A binder for the large ribosomal subunit protein bL17c, from eukaryotes, must suit a chemically mixed surface. The site is mostly helical, with leucines and alanines among lysines, arginines and glutamates, so nonpolar groups have to be covered while nearby charges keep a partner or access to water. All structures and outcomes here are computed predictions, and none comes from an experiment.

Target sequence: MIDNGGRFFAMKHGRKIHRLSRPADQRRALLRGLTTQLLKHGRIKTTRAKASAMRKYVDKMITLAKEGSLHKRRQALGFIYEKQIVHALFAEVPERYGDRNGGYTRIIRTLPRRGDNAPMAYIELV

Starting minibinder, 93 residues: MEELKAKYQSLFERGKALMEEAKGDPELARQVGQHLEIIEDGLEFVEVMNDLANGRGEPLPREETVEQLARTAAEQYEQMIQEMKELIAAARQ

Backbone model:
């Protein structure tokens, strides 16, 4: 008998749907913010995991700017939080990355963060 | 930068004139308006670039000068003006 005096607590182990923002939405917002900050500053320090995760979005934004059409610019405006960064990106990228196909970022490992010892890195535009 | 600010203003005035040509056709007006929206952003963009050129605001980590960046963006906005003209011409056929 699975329902005895020891009480099997199946409902408490079931998945609970929260009204708070979901982890995937928070992750996307974080990656949009990190991408915006990298493109704005050229180099940022973050955890190694976040640097690796954001790389594909940075590559996508640079690829959009290489193509340069209005549609592509509007796509970038929908992802990057600061519109003047988009316009600067579209002005700079064709000359800066015109002859490069991928590999627009470099990750440089740094010392672990104090406190929680998280692996840290700089991510910078090439 | 004063010449560039004047060029950005000229781009916006030319874009507005093209928008007026498009107002009789809702789909054309939508497409031309999308281009004009970007050109209008240029008025703020050139002011940000001008502030940076005069030591105001956070420096951008760019390999090109602020003036060259603004000049290149203006050329892109000139291309958008040409695209708006082509859209209007195509709609008149």
């Amino acid at each position: 008998m699975i329902d005895n005096g020891g009480r099997f607590f199946a409902m408490k182990h079931g998945r609970k749907i929260h009204r708070l923002s979901r982890p995937a939405d928070q992750r996307r917002a974080l990656l949009r913010g990190l991408t915006t900050q990298l493109l704005k500053h050229g180099r940022i320090k973050t955890t190694r995991a976040k640097a690796s995760a954001m790389r594909k979005y940075v590559d996508k934004m640079i690829t959009l700017a290489k193509e340069g059409s209005l549609h592509k610019r509007r796509q970038a405006l929908g992802f990057i939080y600061e519109k003047q960064i988009v316009h600067a990106l579209f002005a700079e990228v064709p000359e800066r990355y015109g002859d490069r196909n991928g590999g627009y970022t470099r990750i440089i490992r740094t010392l672990p963060r104090r406190g929680d010892n998280a692996p840290m890195a700089y991510i910078e535009l090439v | 930068m004063e010449e560039l600010k004047a060029k950005y203003q000229s781009l916006f005035e030319r874009g507005k004139a093209l928008m007026e040509e498009a107002k009789g056709d809702p789909e054309l007006a939508r497409q031309v308006g999308q281009h004009l929206e970007i050109i209008e952003d240029g008025l703020e963009f050139v002011e940000v670039m001008n502030d940076l050129a005069n030591g105001r605001g956070e420096p951008l980590p760019r390999e090109e000068t602020v003036e060259q960046l603004a000049r290149t963006a203006a050329e892109q906005y000139e291309q958008m003006i040409q695209e708006m003209k082509e859209l209007i011409a195509a709609a008149r056929q």

The binder meets the target through helix 2, helix 3 and the loop between them. Every replacement is in the binder, and each variant is compared with the parent, the best design up to that point.

## Glu64 to Lys

Replacing Glu64 with Lys is predicted to stabilize the complex. The loop glutamate sits near the like charge of target Glu95, whereas lysine lies against that residue and forms a salt bridge. Turning repulsion into attraction probably explains the gain, and Lys64 is carried forward.

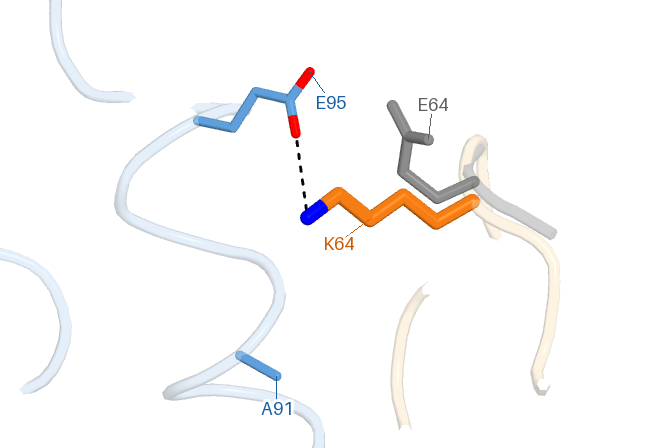
Glu64 to Lys, with the old side chain gray, the new one orange, and target Ala91 and Glu95 blue. Only one of the repeated predictions is pictured each time, with dashes for its possible hydrogen bonds; the text follows the consensus of the predictions, so the two can differ.

## Leu69 to Phe

Leu69 to Phe, in helix 3, is predicted to destabilize the complex strongly. Leucine rests on target Glu92, and phenylalanine reaches target Ala88 as well. The added contact does not explain the loss, though the ring may be too bulky here. Leucine stays.

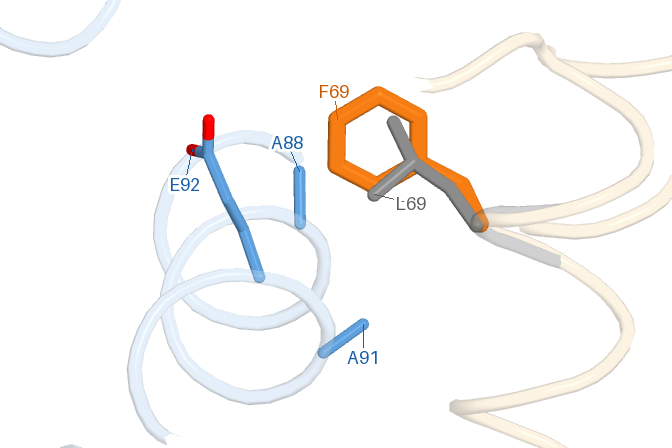
Leu69 to Phe beside target Ala88, Ala91 and Glu92.

## Ile38 to Val, Glu63 to Arg

Together, Ile38 to Val and Glu63 to Arg leave predicted stability about the same. In helix 2, the shorter valine keeps target Leu70 and Arg73 but loses His87. In the loop, glutamate only grazes target Glu92, while arginine makes a backbone hydrogen bond to it and lies against the like-charged target Arg96. Gains and losses may cancel, and neither replacement is kept.

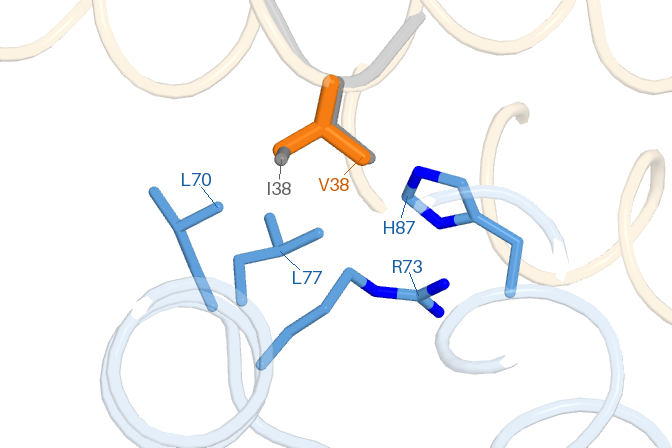
Ile38 to Val near target Leu70, Arg73 and His87.

## Ile38 to Leu, Arg62 to His

The variant with Ile38 to Leu and Arg62 to His is predicted to destabilize the complex. Leucine, like valine, loses target His87. In the loop, histidine touches target Ala88 and Glu92 but gives up arginine's salt bridge to Glu92 and its hydrogen bond to the target Leu39 backbone. Either replacement could be responsible, and the parent stands.

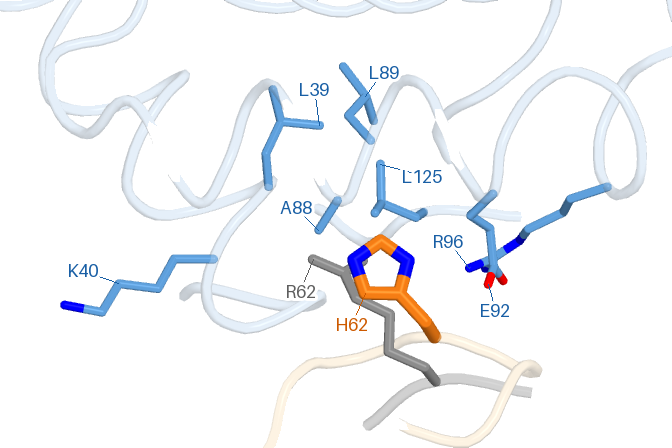
Arg62 to His near target Leu39, Ala88 and Glu92.

## Pro61 to Lys, Lys64 to Ser

Pro61 to Lys with Lys64 to Ser makes little predicted difference. Lys61 stays against target His41 and adds a hydrogen bond between its backbone and that of target Lys40. Ser64 trades the salt bridge with target Glu95 for hydrogen bonds to target Glu92, while binder Glu63 pairs with target Arg96. These loop contacts may offset the lost bridge, but the parent is retained.

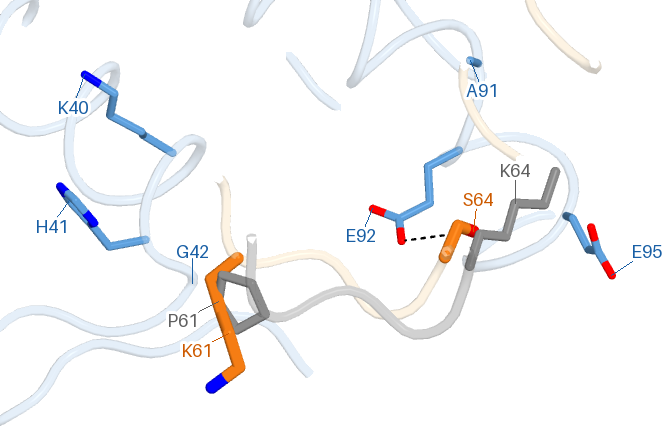
Pro61 to Lys and Lys64 to Ser with target Lys40, His41, Glu92 and Glu95.

## Val48 to Ser

Val48 to Ser, in helix 2, is predicted to destabilize the complex greatly. Both side chains only brush target Gln84, so the contacts offer no explanation. Valine may supply nonpolar packing that supports the binder itself, and it remains.

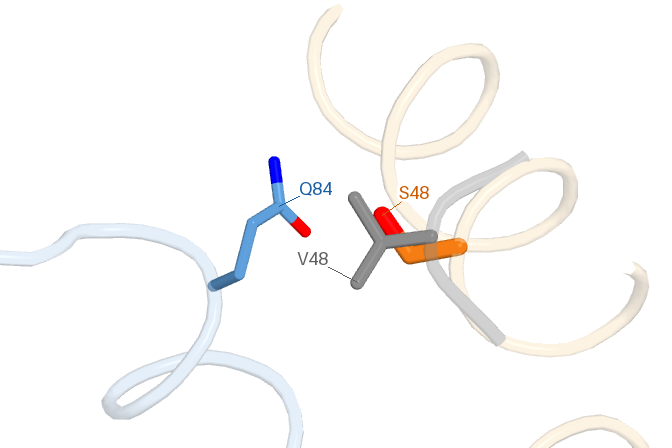
Val48 to Ser beside target Gln84.

## Pro61 to Ser, Gln76 to Leu

Combining Pro61 to Ser with Gln76 to Leu is predicted to destabilize the complex severely. Serine adds hydrogen bonds to the target backbone at Lys40 and His41. In helix 3, leucine touches target Phe90 but cannot make glutamine's hydrogen bonds to that residue's backbone and to target Arg73. Target His87 also exchanges binder Ile38 and Asp41 for binder Tyr77. The lost glutamine bonds are a plausible cause, although neither replacement is tested alone. Both are dropped.

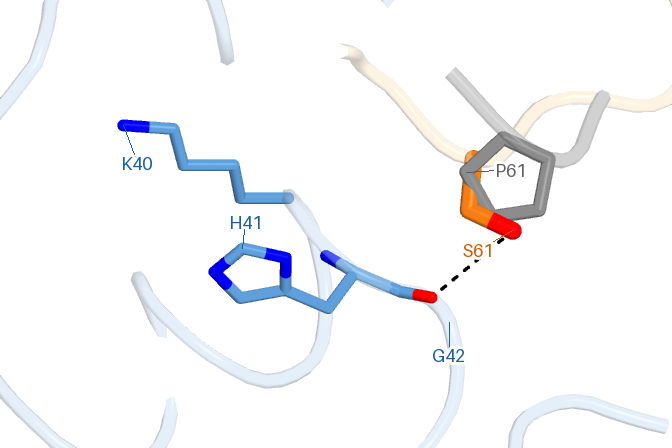
Pro61 to Ser with target Lys40, His41 and Gly42.

## Phe45 to Gln

A large destabilization is predicted for Phe45 to Gln. In the parent, this helix 2 ring lies across target Gln84, His87 and Ala88. With glutamine, the binder cannot be placed reliably, which suggests that the patch needs a broad nonpolar face. Phenylalanine stays.

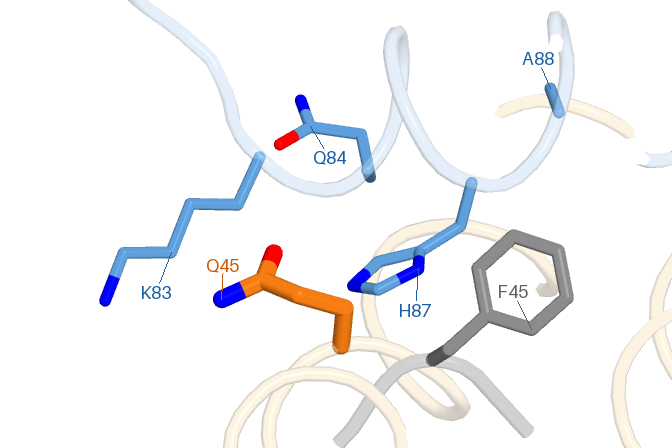
Phe45 to Gln near target Gln84, His87 and Ala88.

## Asp41 to Gln, Arg62 to Phe

Asp41 to Gln and Arg62 to Phe are together predicted to stabilize the complex. In helix 2, glutamine loses the salt bridge to target Lys83 but still touches it and keeps the hydrogen bond to target His87. Phenylalanine gives up arginine's polar bonds and settles against target Ala88, Leu89 and Glu92, while binder Pro61 gains contacts with target Lys40, Gly42 and Arg96. Nonpolar burial may outweigh the lost ion pairs, though the credit cannot be divided. Both replacements enter the parent.

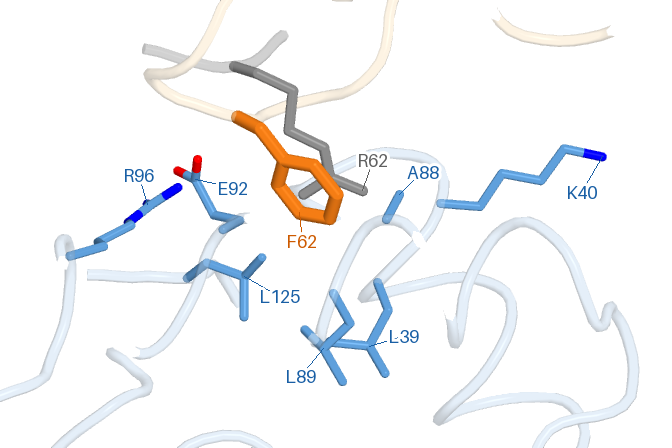
Arg62 to Phe among target Leu39, Ala88, Leu89 and Glu92.

## Ile38 to Asp

Ile38 to Asp is predicted to destabilize the complex. Aspartate keeps target Leu70 and forms a salt bridge with target Arg74, but no longer rests on target Arg73. The ion pair probably fails to repay the cost of putting a charge beside leucine. Isoleucine is retained.

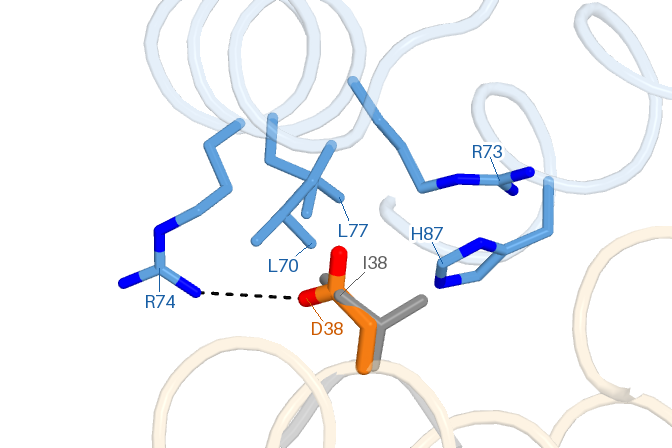
Ile38 to Asp near target Leu70, Arg73 and Arg74.

## Phe45 to Ile, Phe62 to Asp

Pairing Phe45 to Ile with Phe62 to Asp is predicted to destabilize the complex sharply. Both rings that meet target Ala88 are removed, and no dependable bound arrangement emerges. Lost aromatic packing at either position or both is a likely reason, and the parent stands.

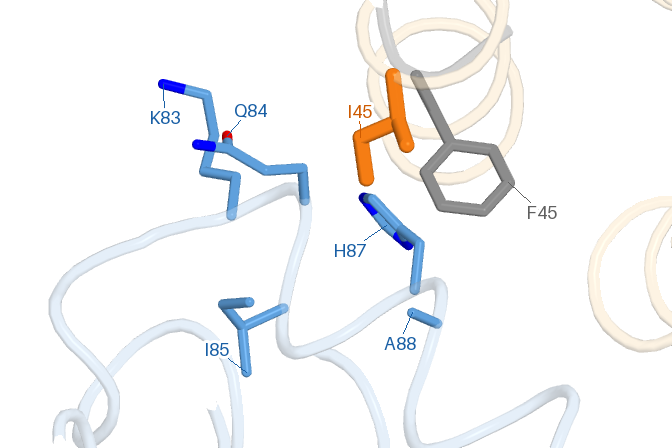
Phe45 to Ile, with the variant laid onto the parent's pose, near target Gln84, His87 and Ala88.

## Phe62 to Tyr, Leu69 to Tyr

For Phe62 to Tyr with Leu69 to Tyr, the prediction is strong destabilization. Tyr62 gains a hydrogen bond to the target Leu39 backbone but loses target Leu89. Tyr69 hydrogen bonds to target Glu92 and gives up leucine's contact with target Ala91. The earlier result with Phe69 makes the ring at position 69 the likelier cause. Neither tyrosine is kept.

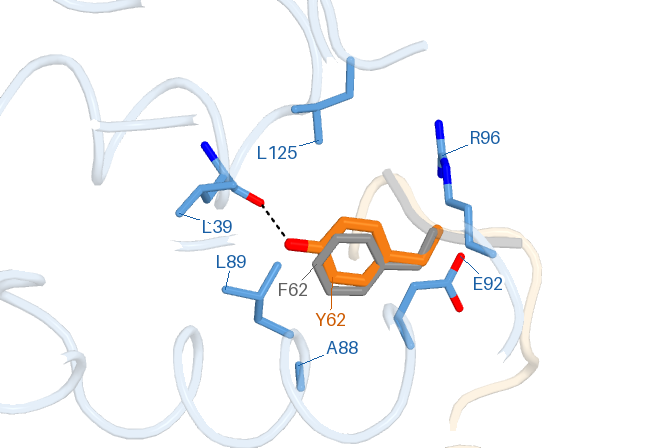
Phe62 to Tyr among target Leu39, Ala88, Leu89 and Glu92.

## Glu44 to Arg

Predicted stability hardly moves with Glu44 to Arg. Neither side chain at this helix 2 position holds a lasting contact with the target, which may be why charge reversal is tolerated. The parent keeps glutamate.

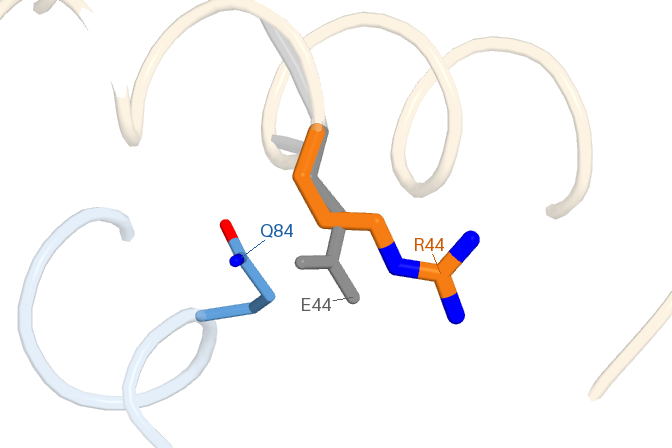
Glu44 to Arg near target Gln84.

## Phe62 to Gln, Met80 to Glu

Phe62 to Gln with Met80 to Glu is predicted to destabilize the complex greatly. In the parent, the ring covers target Ala88 and Leu89, and the helix 3 methionine lies against target Arg73. Glutamate could in principle pair with that arginine, but the variant has no reliable placement. Making either contact polar could account for this, and both replacements are dropped.

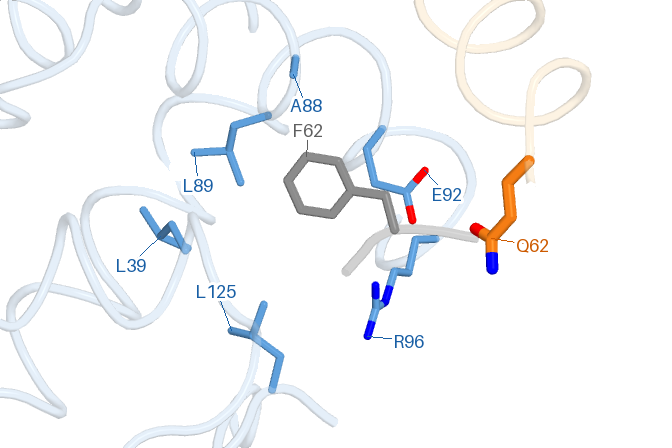
Phe62 to Gln, with the variant laid onto the parent's pose, near target Ala88, Leu89 and Glu92.

## Phe45 to Thr, Gln76 to Leu

The combination of Phe45 to Thr and Gln76 to Leu is predicted to destabilize the complex severely. The bound arrangement is uncertain, but threonine is probably too small to span target Gln84, His87 and Ala88, and leucine lacks glutamine's hydrogen-bonding amide. Their separate costs are unknown, and the parent is unchanged.

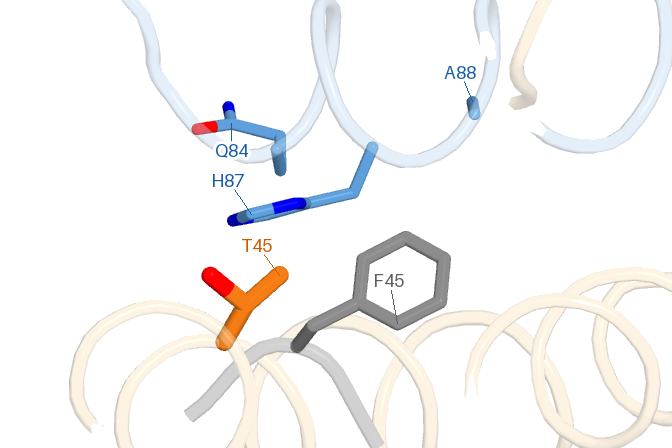
Phe45 to Thr beside target Gln84, His87 and Ala88.

## Gln34 to Asp

Gln34 to Asp, in helix 2, is predicted to be roughly neutral. Aspartate keeps the contact with target Arg74 and adds a salt bridge, while binder Tyr77 loses its hydrogen bond to target His87. Binder Glu37 already pairs with that arginine, so a second acid may add little. Glutamine stays.

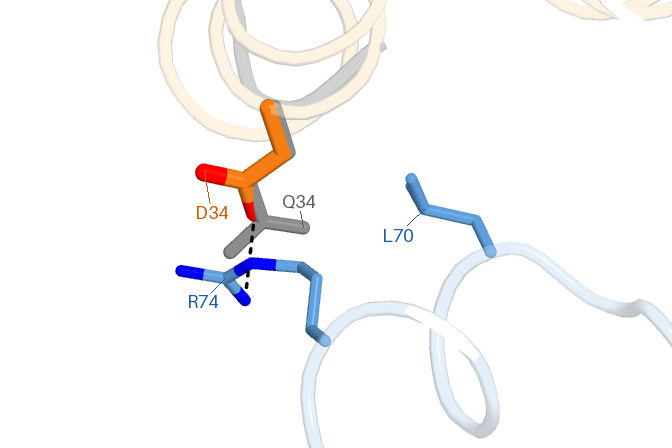
Gln34 to Asp near target Leu70 and Arg74.

## Phe62 to Tyr, Tyr77 to Phe

With Phe62 to Tyr and Tyr77 to Phe, the complex is predicted to be about as stable as before. Tyr62 again trades target Leu89 for a bond to the target Leu39 backbone. In helix 3, Phe77 rests against target His87 instead of hydrogen bonding to it. Neither is adopted, but the apparent tolerance of Tyr62 further implicates Tyr69 in the earlier pair.

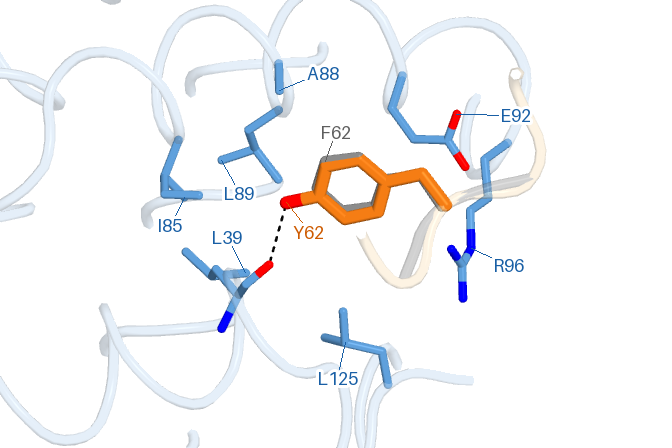
Phe62 to Tyr with target Leu39, Ile85, Ala88, Leu89 and Glu92.

## Glu63 to Phe

Replacing Glu63 with Phe is predicted to destabilize the complex. Glutamate touches target Arg96 and makes a backbone hydrogen bond to target Glu92, despite their like charges. Phenylalanine instead meets target Ala88, Leu89 and Glu92, the patch that binder Phe62 covers in the parent, and binder Pro61 loses target Lys40, His41 and Gly42. The two rings may compete and shift the loop, so glutamate remains.

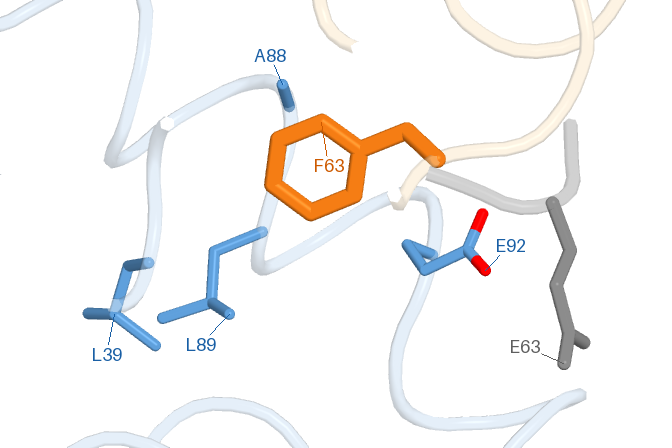
Glu63 to Phe, with the parent laid onto the variant's pose, near target Leu39, Ala88, Leu89 and Glu92.

## The final design and the target's preferences

The best design carries Asp41 to Gln, Arg62 to Phe and Glu64 to Lys, and its complex is predicted to be far more stable than the starting one.

Final sequence: MEELKAKYQSLFERGKALMEEAKGDPELARQVGQHLEIIEQGLEFVEVMNDLANGRGEPLPFEKTVEQLARTAAEQYEQMIQEMKELIAAARQ

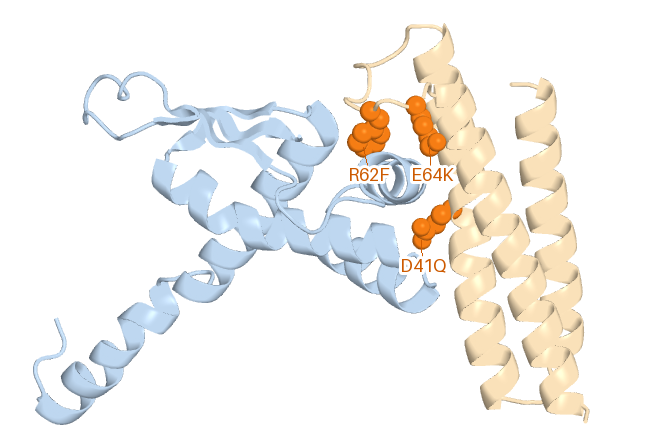
The whole final complex, with the target pale blue, the binder pale orange and the side chains that differ from the start as orange spheres.

The predictions favor aromatic rings at binder positions 45 and 62, one across target Gln84, His87 and Ala88, the other against target Ala88, Leu89 and Glu92. Around them, they favor aliphatic side chains at binder Ile38, Val48 and Leu69. Binder Lys64 complements target Glu95, and binder Gln41 and Gln76 supply hydrogen bonds, though the evidence for both glutamines, as for position 62, comes from paired replacements.

Binder positions 34 and 44 appear more tolerant. The predictions argue against polar replacements at binder positions 38, 45 and 48, a ring at 69, and a second loop ring at 63. A new salt bridge or hydrogen bond is worth weighing against the packing it displaces.